# Antibody substitutions against a head-tail adaptor protein

The target is a head-tail adaptor protein: MNLKPGDMNCRIAISYVQSGRGPLGEPLPEKQVESGKAWAKRELVSGRKVRTLDQQQVVETCLFTVYPGVLVDIDWKITTKNLVYTVRNIDRKTDRIIITGEADGRHDRAGD

The starting Fv, with heavy (HC) and light (LC) chains each numbered sequentially: VH: EVQLVESGGGLVQPGGSLKLSCAASGFTFSDYYMNWVRQAPGKGLEWVARILDDFINYDTYYADSVKDRFTISRDDSKNTAYLQMNNLKTEDTAVYYCARRNDPYGPGLDYWGQGTLVTVSS VL: QTVVTQEPSLTVSPGGTVTLTCGSSTGAVTELNQPNWVQQKPGQAPRGLIGSTSIRASGTPARFSGSLLGGKAALTLSGVQPEDEAEYYCLLKFGNDEVFGGGTKLTVL

The two are predicted to dock like this:
């Protein structure tokens, strides 16, 4: 099915963590590197509240479909208006890239 | 029509300060990252600073040559980017351009202003 | 200190083909460096031609194409016109920092 520009309604920012070693092999401090932004089609795959230890977390898995040429790789971050997702899977097609993102959402305490 | 208009350049002594403005029109300013790039007389281009949008907290990045002396900022309600330049040095003498960053997975620094001249001289 | 290297000058006949290159002192240029090409004619402000290696800006003629070639970013002009005489700058991203090359002066004779 052809990807239409009107389906691309979610603004995302893409970043990754750069790590490295100094001349003596020592680890350098990690840096967050801004890689760019894109419009994506965002599709919710699953979203549920998960209780871990004494905390309640929202775990959300989304698909982000972007045009080819967007730079993205596993463990990179996708930031939306609401959540930050970690890239868990990438399916690269001829006319699109489908990215699976998993978020530790804000703890939602509605009704507390 | 996309337009970027720089202002605030002038003559200043070493150690002085200037604040440049970049007035934007013809596009949704808040959707774009903004950059300052300078060109010393007879020389090439040098990237100076970048400011992101509110989506990612207006994060800022600077060339090492200006870090801790220059501050990039923006006011999206006025469609304006700024460059505060402190402790100016003679090597800061240049034409200062603002440029918008289109989608980084697209055409890059597509539109530029005409520049404003900063001269740092005793 | 990261250096981005371009040919200082190149000459091409009208209608000819020329390729400008953009290399990095840190190693091979990749898509992560997000190569940009910027054109500047004498006495004028720069204008963007190409970003993200190969994506033309609005108004960039089809005779301009961008690629990665032999570990460098490349700008190829096919069917060069007299108005293409200009200085061409490459911009590469290294982490959150950006570095311009020294520029290539293209002469059309």
């Amino acid at each position: 099915m052809n990807l239409k520009p009107g389906d691309m309604n979610c603004r995302i920012a893409i970043s990754y963590v750069q790590s490295g070693r100094g001349p003596l092999g020592e680890p350098l401090p990690e840096k967050q590197v801004e890689s760019g932004k894109a419009w994506a089609k965002r599709e919710l795959v699953s979203g549920r509240k998960v209780r871990t230890l004494d905390q309640q977390q929202v775990v959300e898995t989304c698909l982000f479909t972007v045009y080819p040429g967007v730079l993205v790789d596993i463990d990179w971050k996708i930031t939306t208006k609401n959540l930050v997702y970690t890239v868990r899977n990438i399916d690269r097609k001829t006319d699109r890239i489908i990215i699976t993102g998993e978020a530790d959402g804000r703890h939602d305490r509605a009704g507390d | 029509e996309v337009q970027l208009v720089e202002s605030g350049g002038g003559l200043v002594q070493p150690g002085g300060s200037l604040k440049l403005s970049c007035a934007a029109s013809g596009f949704t300013f808040s959707d774009y990252y903004m950059n300052w790039v300078r060109q010393a007389p007879g020389k090439g281009l040098e990237w100076v600073a970048r400011i992101l949008d509110d989506f990612i907290n207006y994060d800022t990045y600077y060339a090492d040559s200006v870090k801790d002396r220059f501050t990039i900022s923006r006011d999206d309600s006025k469609n304006t980017a700024y460059l505060q330049m402190n402790n100016l040095k003679t090597e800061d003498t240049a034409v200062y351009y603002c440029a918008r960053r289109n989608d980084p997975y697209g055409p890059g620094l597509d539109y530029w202003g005409q520049g404003t001249l900063v001269t740092v001289s005793s | 200190q990261t250096v981005v290297t371009q040919e200082p000058s190149l000459t091409v006949s009208p209608g000819g083909t020329v390729t400008l290159t953009c290399g990095s002192s840190t190693g091979a240029v990749t898509e992560l460096n997000q190569p940009n090409w910027v054109q500047q004619k004498p006495g004028q402000a720069p204008r963007g031609l190409i970003g993200s290696t190969s994506i033309r800006a609005s108004g960039t003629p089809a005779r301009f194409s961008g690629s990665l070639l032999g570990g460098k970013a490349a700008l190829t002009l096919s069917g060069v016109q007299p108005e293409d005489e200009a200085e061409y700058y490459c911009l590469l991203k290294f982490g959150n920092d950006e570095v311009f090359g020294g520029g290539t002066k293209l002469t059309v004779l």

Every structure and outcome here is a computer prediction, not a laboratory measurement.

## Mutant 1: HC Y33W, D53Y, Y105W

The starting Fv is our template. HC Y33 rests against target E34 and K37 (target residues carry no chain prefix). HC D53 forms salt bridges with R11 and K37, and HC Y105 hydrogen-bonds to S35, G36 and L71.

Per the model, binding after these substitutions drops sharply. No reliable pose emerges, so crowding by three larger side chains is only a guess.

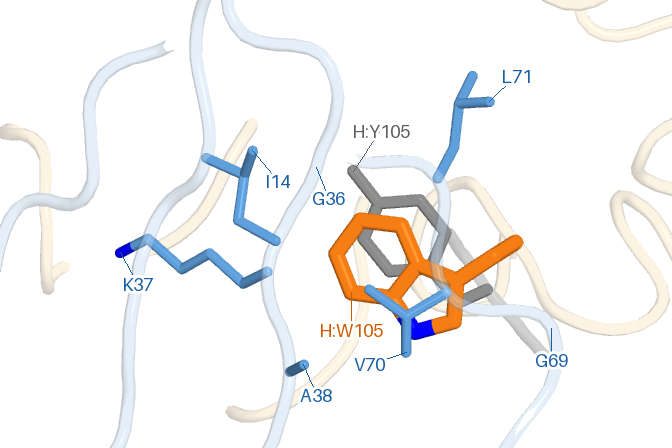
HC Y105W, old side chain gray and new orange, with target I14, G36, K37 and L71 in blue. The close-ups each come from a single predicted structure, whose polar contacts are dashed; a bond that most other predictions lack is treated as absent in the text.

## Mutant 2: HC D31K, F55Y, Y105Q

HC D31 pairs with R11, HC F55 covers R11–A13 and T79–K81, and HC Y105 lies against I14, G36, K37 and G69–L71.

Swapping in these residues is predicted to make a stronger binder, which becomes the template. HC Y55 adds hydrogen bonds to the R11 and T79 backbones, while HC Q105 preserves those to S35 and L71. This may outweigh HC K31's loss of steady contact, though no substitution can be credited alone.

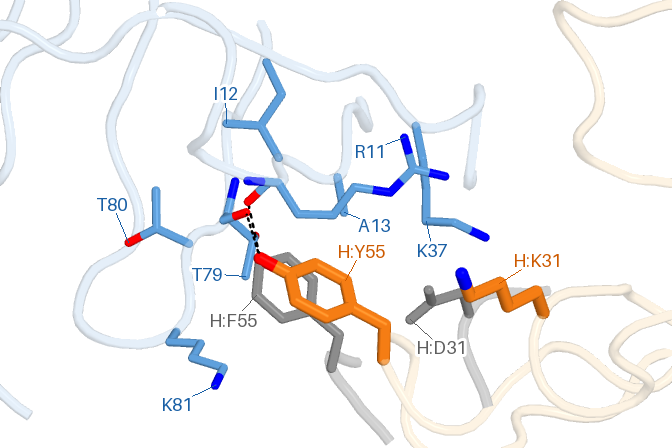
HC F55Y and D31K with target R11–A13, K37 and T79–K81.

## Mutant 3: HC Y55W, P104S, Q105L

HC Y55 hydrogen-bonds to R11 and T79, HC P104 sits against E34–G36, and HC Q105 bonds to S35 and L71.

Carrying these substitutions, the antibody is expected to bind worse than the template. HC W55 still packs near R11, HC S104 keeps only G36, and HC L105 meets V70. None forms a hydrogen bond, which plausibly explains the decline.

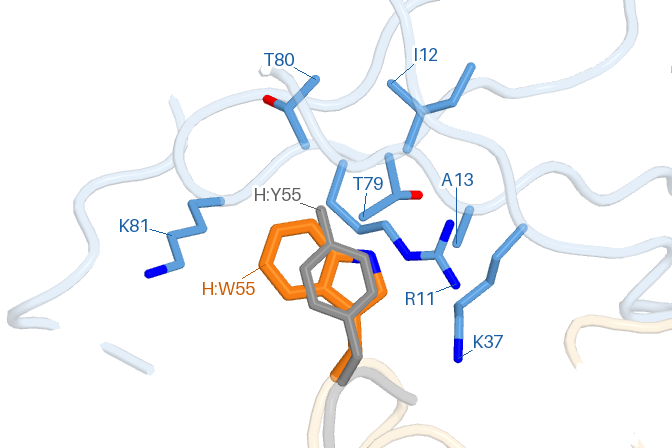
HC Y55W with target R11, K37, T80 and K81.

## Mutant 4: HC Y55D; LC Q34R, N96P

All three original residues hydrogen-bond to target backbone: HC Y55 at R11 and T79, LC Q34 at S35, and LC N96 at Q32 and E34.

The computed verdict is probably a large loss in affinity. HC D55 pairs with R11, LC R34 touches L71 and LC P96 touches K31, but those backbone bonds vanish. New salt bridges apparently cannot replace them and the aromatic packing.

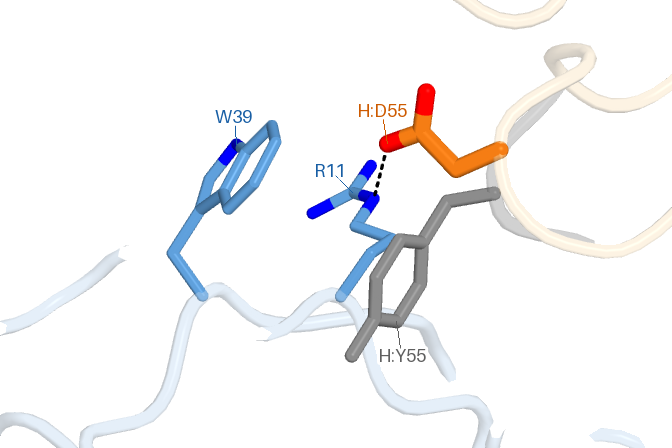
HC Y55D with target R11 and W39, the old binder laid onto the new pose.

## Mutant 5: HC D53G, Y55R, P104L

HC D53 pairs with K37, HC Y55 covers the patch around R11, and HC P104 contacts E34–G36.

Modelled binding falls far below the template's, with no dependable pose. Removing an acid and adding arginine near R11 and K37 may create charge repulsion.

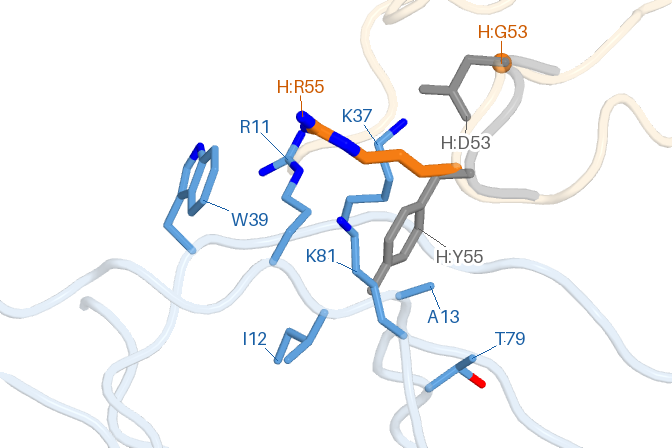
HC Y55R and D53G laid onto the template's pose, with target R11, K37 and K81.

## Mutant 6: HC Y33N, Q105Y; LC N96R

HC Y33 hydrogen-bonds to E34 and K37, HC Q105 to S35 and L71, and LC N96 to Q32 and E34.

These swaps leave a weaker predicted binder. HC N33 keeps both bonds and HC Y105 packs broadly. LC R96, however, loses the E34 backbone bond and brings positive charge close to K31, a likely penalty.

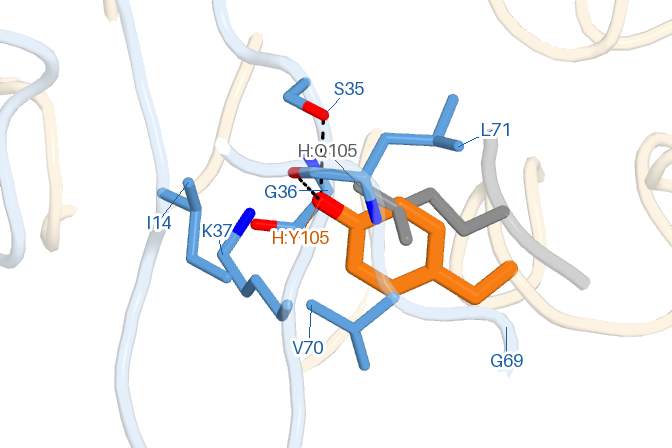
HC Q105Y with target I14, S35–K37 and G69–L71.

## Mutant 7: LC L32I, Q34G, N96D

LC L32 leans on Y16 and W76, LC Q34 bonds to S35, and LC N96 holds the Q32 and E34 backbones.

With these substitutions, the antibody is predicted to bind far worse. LC I32 retains its packing, but LC G34 loses steady contact and LC D96 only grazes K31 and V33. Losing hydrogen bonds along this target strand is the likely cause.

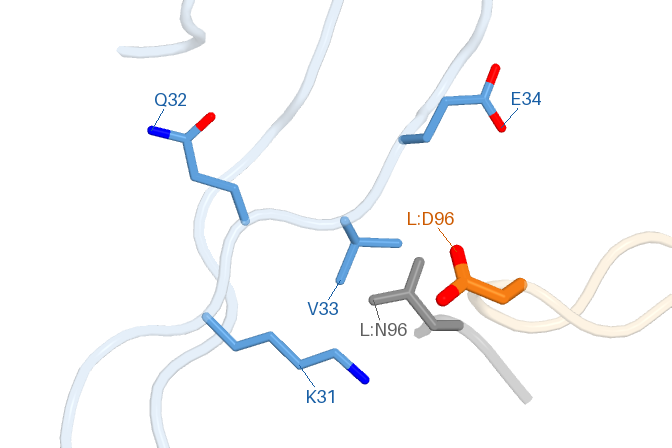
LC N96D with target K31–E34.

## Mutant 8: HC D53Y; LC K93N, N96Y

HC D53 forms a salt bridge with K37, while LC K93 and LC N96 both bond to the E34 backbone.

The prediction reads as a probable steep loss in affinity. The antibody cannot be placed with confidence, so we can only infer that these polar contacts are missed.

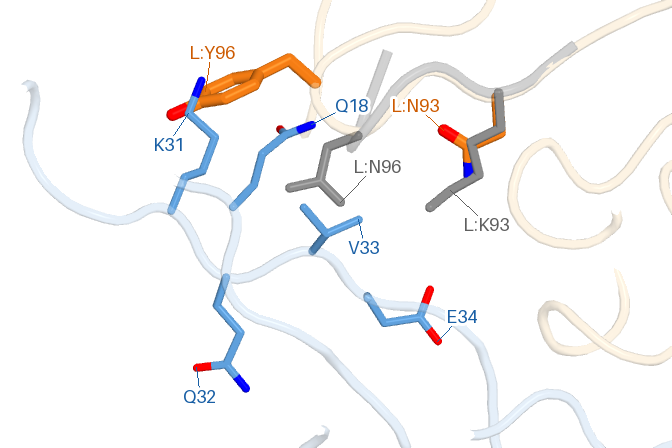
LC N96Y and K93N laid onto the template's pose, with target Q18 and K31–E34.

## Mutant 9: HC Y55L, I56V, P107Y

HC Y55 covers R11–A13, T80 and K81, HC I56 touches A13, and HC P107 has no stable target contact.

Per the model, binding moves upward, and this mutant becomes the template. HC L55 keeps the packing without tyrosine's hydrogen bonds, HC V56 skims A13 and T79, and HC Y107 makes no steady contact. The pose shifts, letting HC R50 pair with E34 and the HC K31 backbone bond to K37. The gain may come from this repositioning.

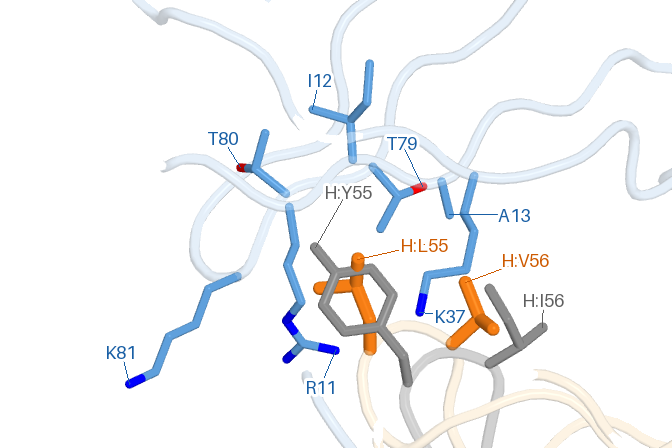
HC Y55L and I56V with target R11–A13 and T79–K81.

## Mutant 10: HC Y107F; LC S52K, G95L

HC Y107 has no steady target partner, LC S52 brushes G69, and LC G95 lightly touches Y16, Q18 and V33.

Introducing these residues is expected to weaken the binder. LC L95 settles against Q18 and V33, while HC F107 and LC K52 gain no firm contact. Elsewhere, HC R101 loses its salt bridge to E34 and LC L32 leaves Y16, suggesting an indirect cost.

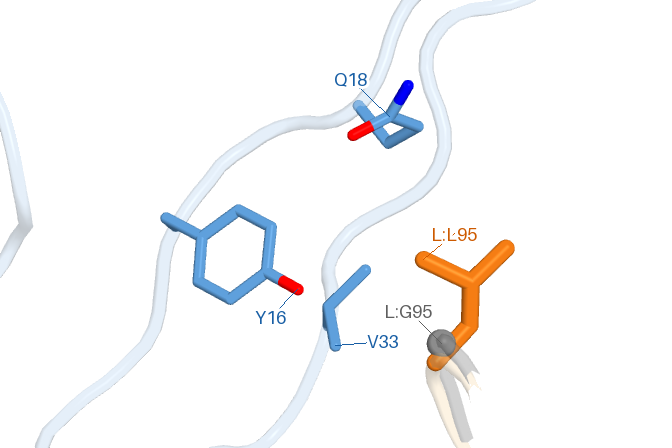
LC G95L with target Y16, Q18 and V33.

## Mutant 11: HC L55S, N57Y; LC Q34T

HC L55 occupies the patch around I12, HC N57 lacks steady contact, and LC Q34 bonds to S35 and rests on L71.

So altered, the antibody binds far worse than the template in the model. HC S55 bonds to K37 and HC Y57 reaches R109, but LC T34 scarcely meets L71. Serine and threonine seem too short to preserve the old contacts, and salt bridges to R11 and E34 also disappear.

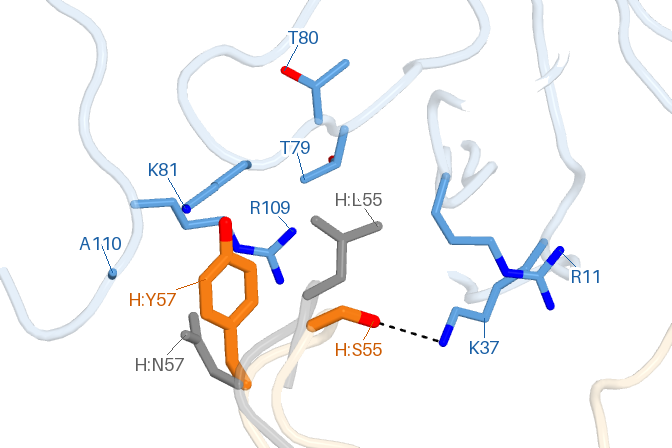
HC L55S and N57Y with target R11, K37 and R109.

## Mutant 12: HC K31N, P104Y; LC G95V

HC K31 contacts K37 and W39, HC P104 rests on A38, and LC G95 skims Y16, Q18 and V33.

The computed reading is probably no real difference, so the template stays. HC N31 keeps the backbone bond to K37, HC Y104 spreads over K37–W39, and LC V95 meets Q18, K31 and V33. Contacts lost by LC L32 and LC N96 may cancel the added packing.

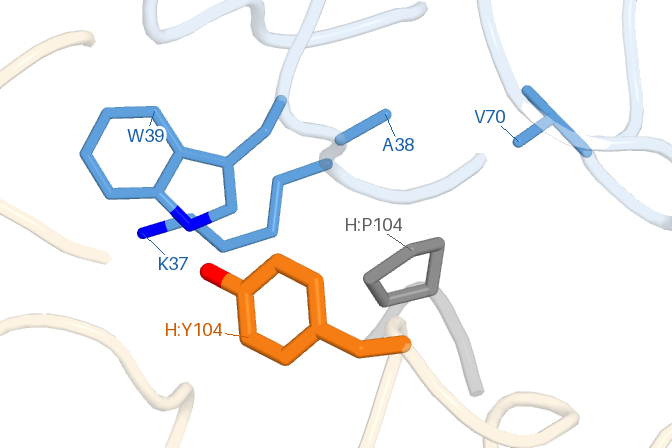
HC P104Y with target K37–W39 and V70.

## Mutant 13: HC Y107R; LC E31A, Q34L

HC Y107 lacks stable contact, LC E31 grazes L71, and LC Q34 bonds to the S35 backbone.

Relative to the template, modelled binding moves downward. HC R107 remains unengaged and LC A31 packs against L71, but the LC L34 side chain cannot hydrogen-bond. That loss, with broken salt bridges to R11 and E34, may account for the result.

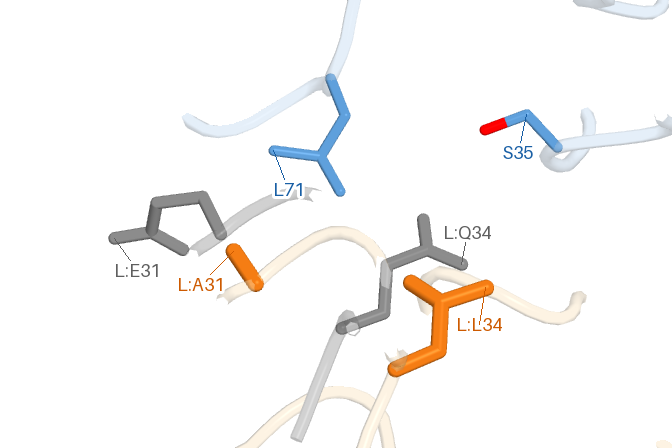
LC Q34L and E31A with target S35 and L71.

## Mutant 14: HC K31D, Y33A, P104G

HC K31 touches K37 and W39, HC Y33 lies against K37, and HC P104 against A38.

These swaps are predicted to leave an equally good binder, and the template is kept. HC A33 loses contact, while the HC D31 and HC G104 backbones bond to R11 and K37 respectively. The old side chains appear dispensable here, or the new bonds compensate.

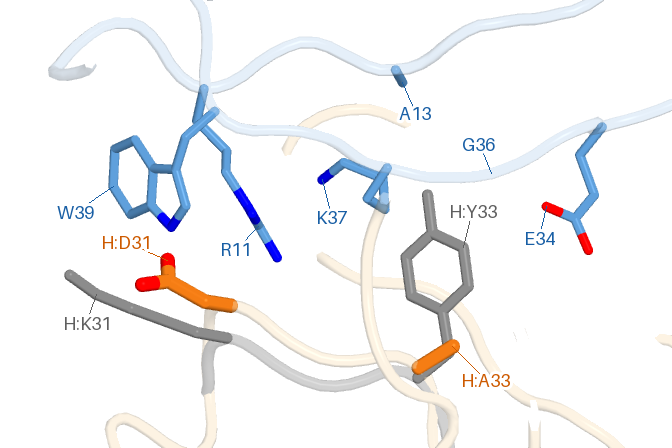
HC K31D and Y33A with target R11, E34, K37 and W39.

## Mutant 15: HC L52H, L55Q, R101N

HC L52 packs against E34, HC R101 forms a salt bridge with it, and HC L55 covers R11–A13, T80 and K81.

Bearing these substitutions, the antibody is expected to bind much worse. HC H52 still meets E34, HC Q55 trades most packing for bonds to R11 and K37, and HC N101 disengages. HC R50 also releases E34, so lost charge pairing and packing probably both contribute.

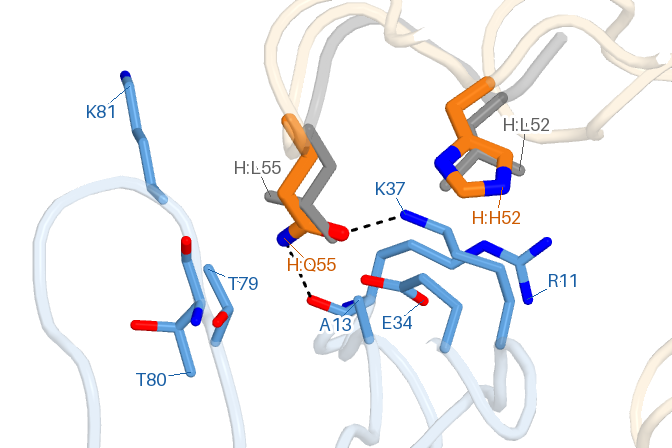
HC L55Q and L52H with target R11, E34, K37 and T80.

## Mutant 16: HC Y33R, L55Y; LC L32M

HC Y33 rests on K37, HC L55 on the patch around I12, and LC L32 on Y16 and W76.

The model's verdict is probably a large loss in affinity, without a trustworthy pose. Tyrosine was tolerated at HC 55 in an earlier template, so arginine near K37 is a plausible but unproven culprit.

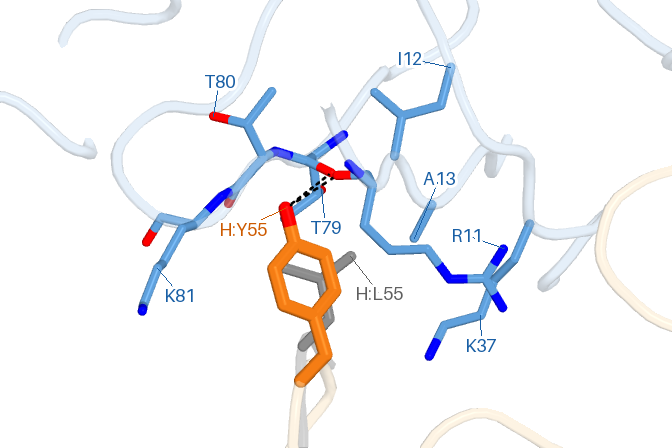
HC L55Y with target R11–A13 and T79–K81.

## The resulting design

Mutant 9 is the best overall, with far better predicted binding than the start. It carries HC D31K, F55L, I56V, Y105Q and P107Y, with an unchanged LC.

Its sequence: VH: EVQLVESGGGLVQPGGSLKLSCAASGFTFSKYYMNWVRQAPGKGLEWVARILDDLVNYDTYYADSVKDRFTISRDDSKNTAYLQMNNLKTEDTAVYYCARRNDPQGYGLDYWGQGTLVTVSS VL: QTVVTQEPSLTVSPGGTVTLTCGSSTGAVTELNQPNWVQQKPGQAPRGLIGSTSIRASGTPARFSGSLLGGKAALTLSGVQPEDEAEYYCLLKFGNDEVFGGGTKLTVL

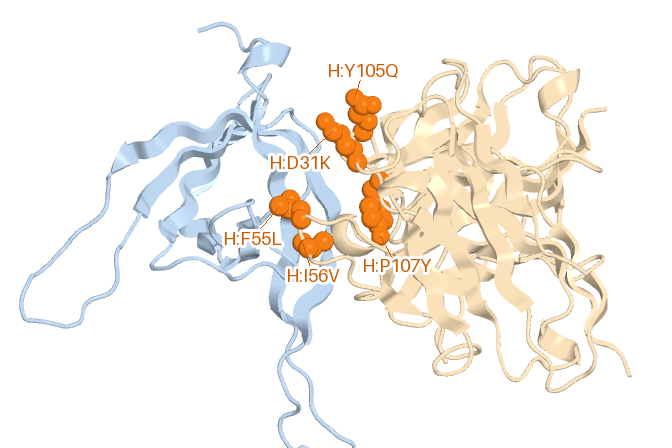
The final complex, target pale blue and binder pale orange, with side chains that differ from the start as orange spheres.

## What this target wants

Because substitutions come in groups, these preferences are inferences. The predictions favor leucine or, depending on context, tyrosine at HC 55, covering R11–A13, T80 and K81. They also favor complementary charges: HC D53 and HC D54 toward the basic R11/K37 patch, and HC R50, HC R101 and LC K93 around E34.

Along the Q32–S35 strand, they favor the amides of LC Q34 and LC N96, which hydrogen-bond to target backbone, plus a hydrophobic LC 32 against Y16 and W76. HC 31 and HC 104 appear more permissive.

The predictions disfavor charged or small polar residues at HC 55, replacing HC D53 or those LC amides, and adding arginine beside target K31 or K37. Extra packing does not appear to help when it displaces existing polar contacts.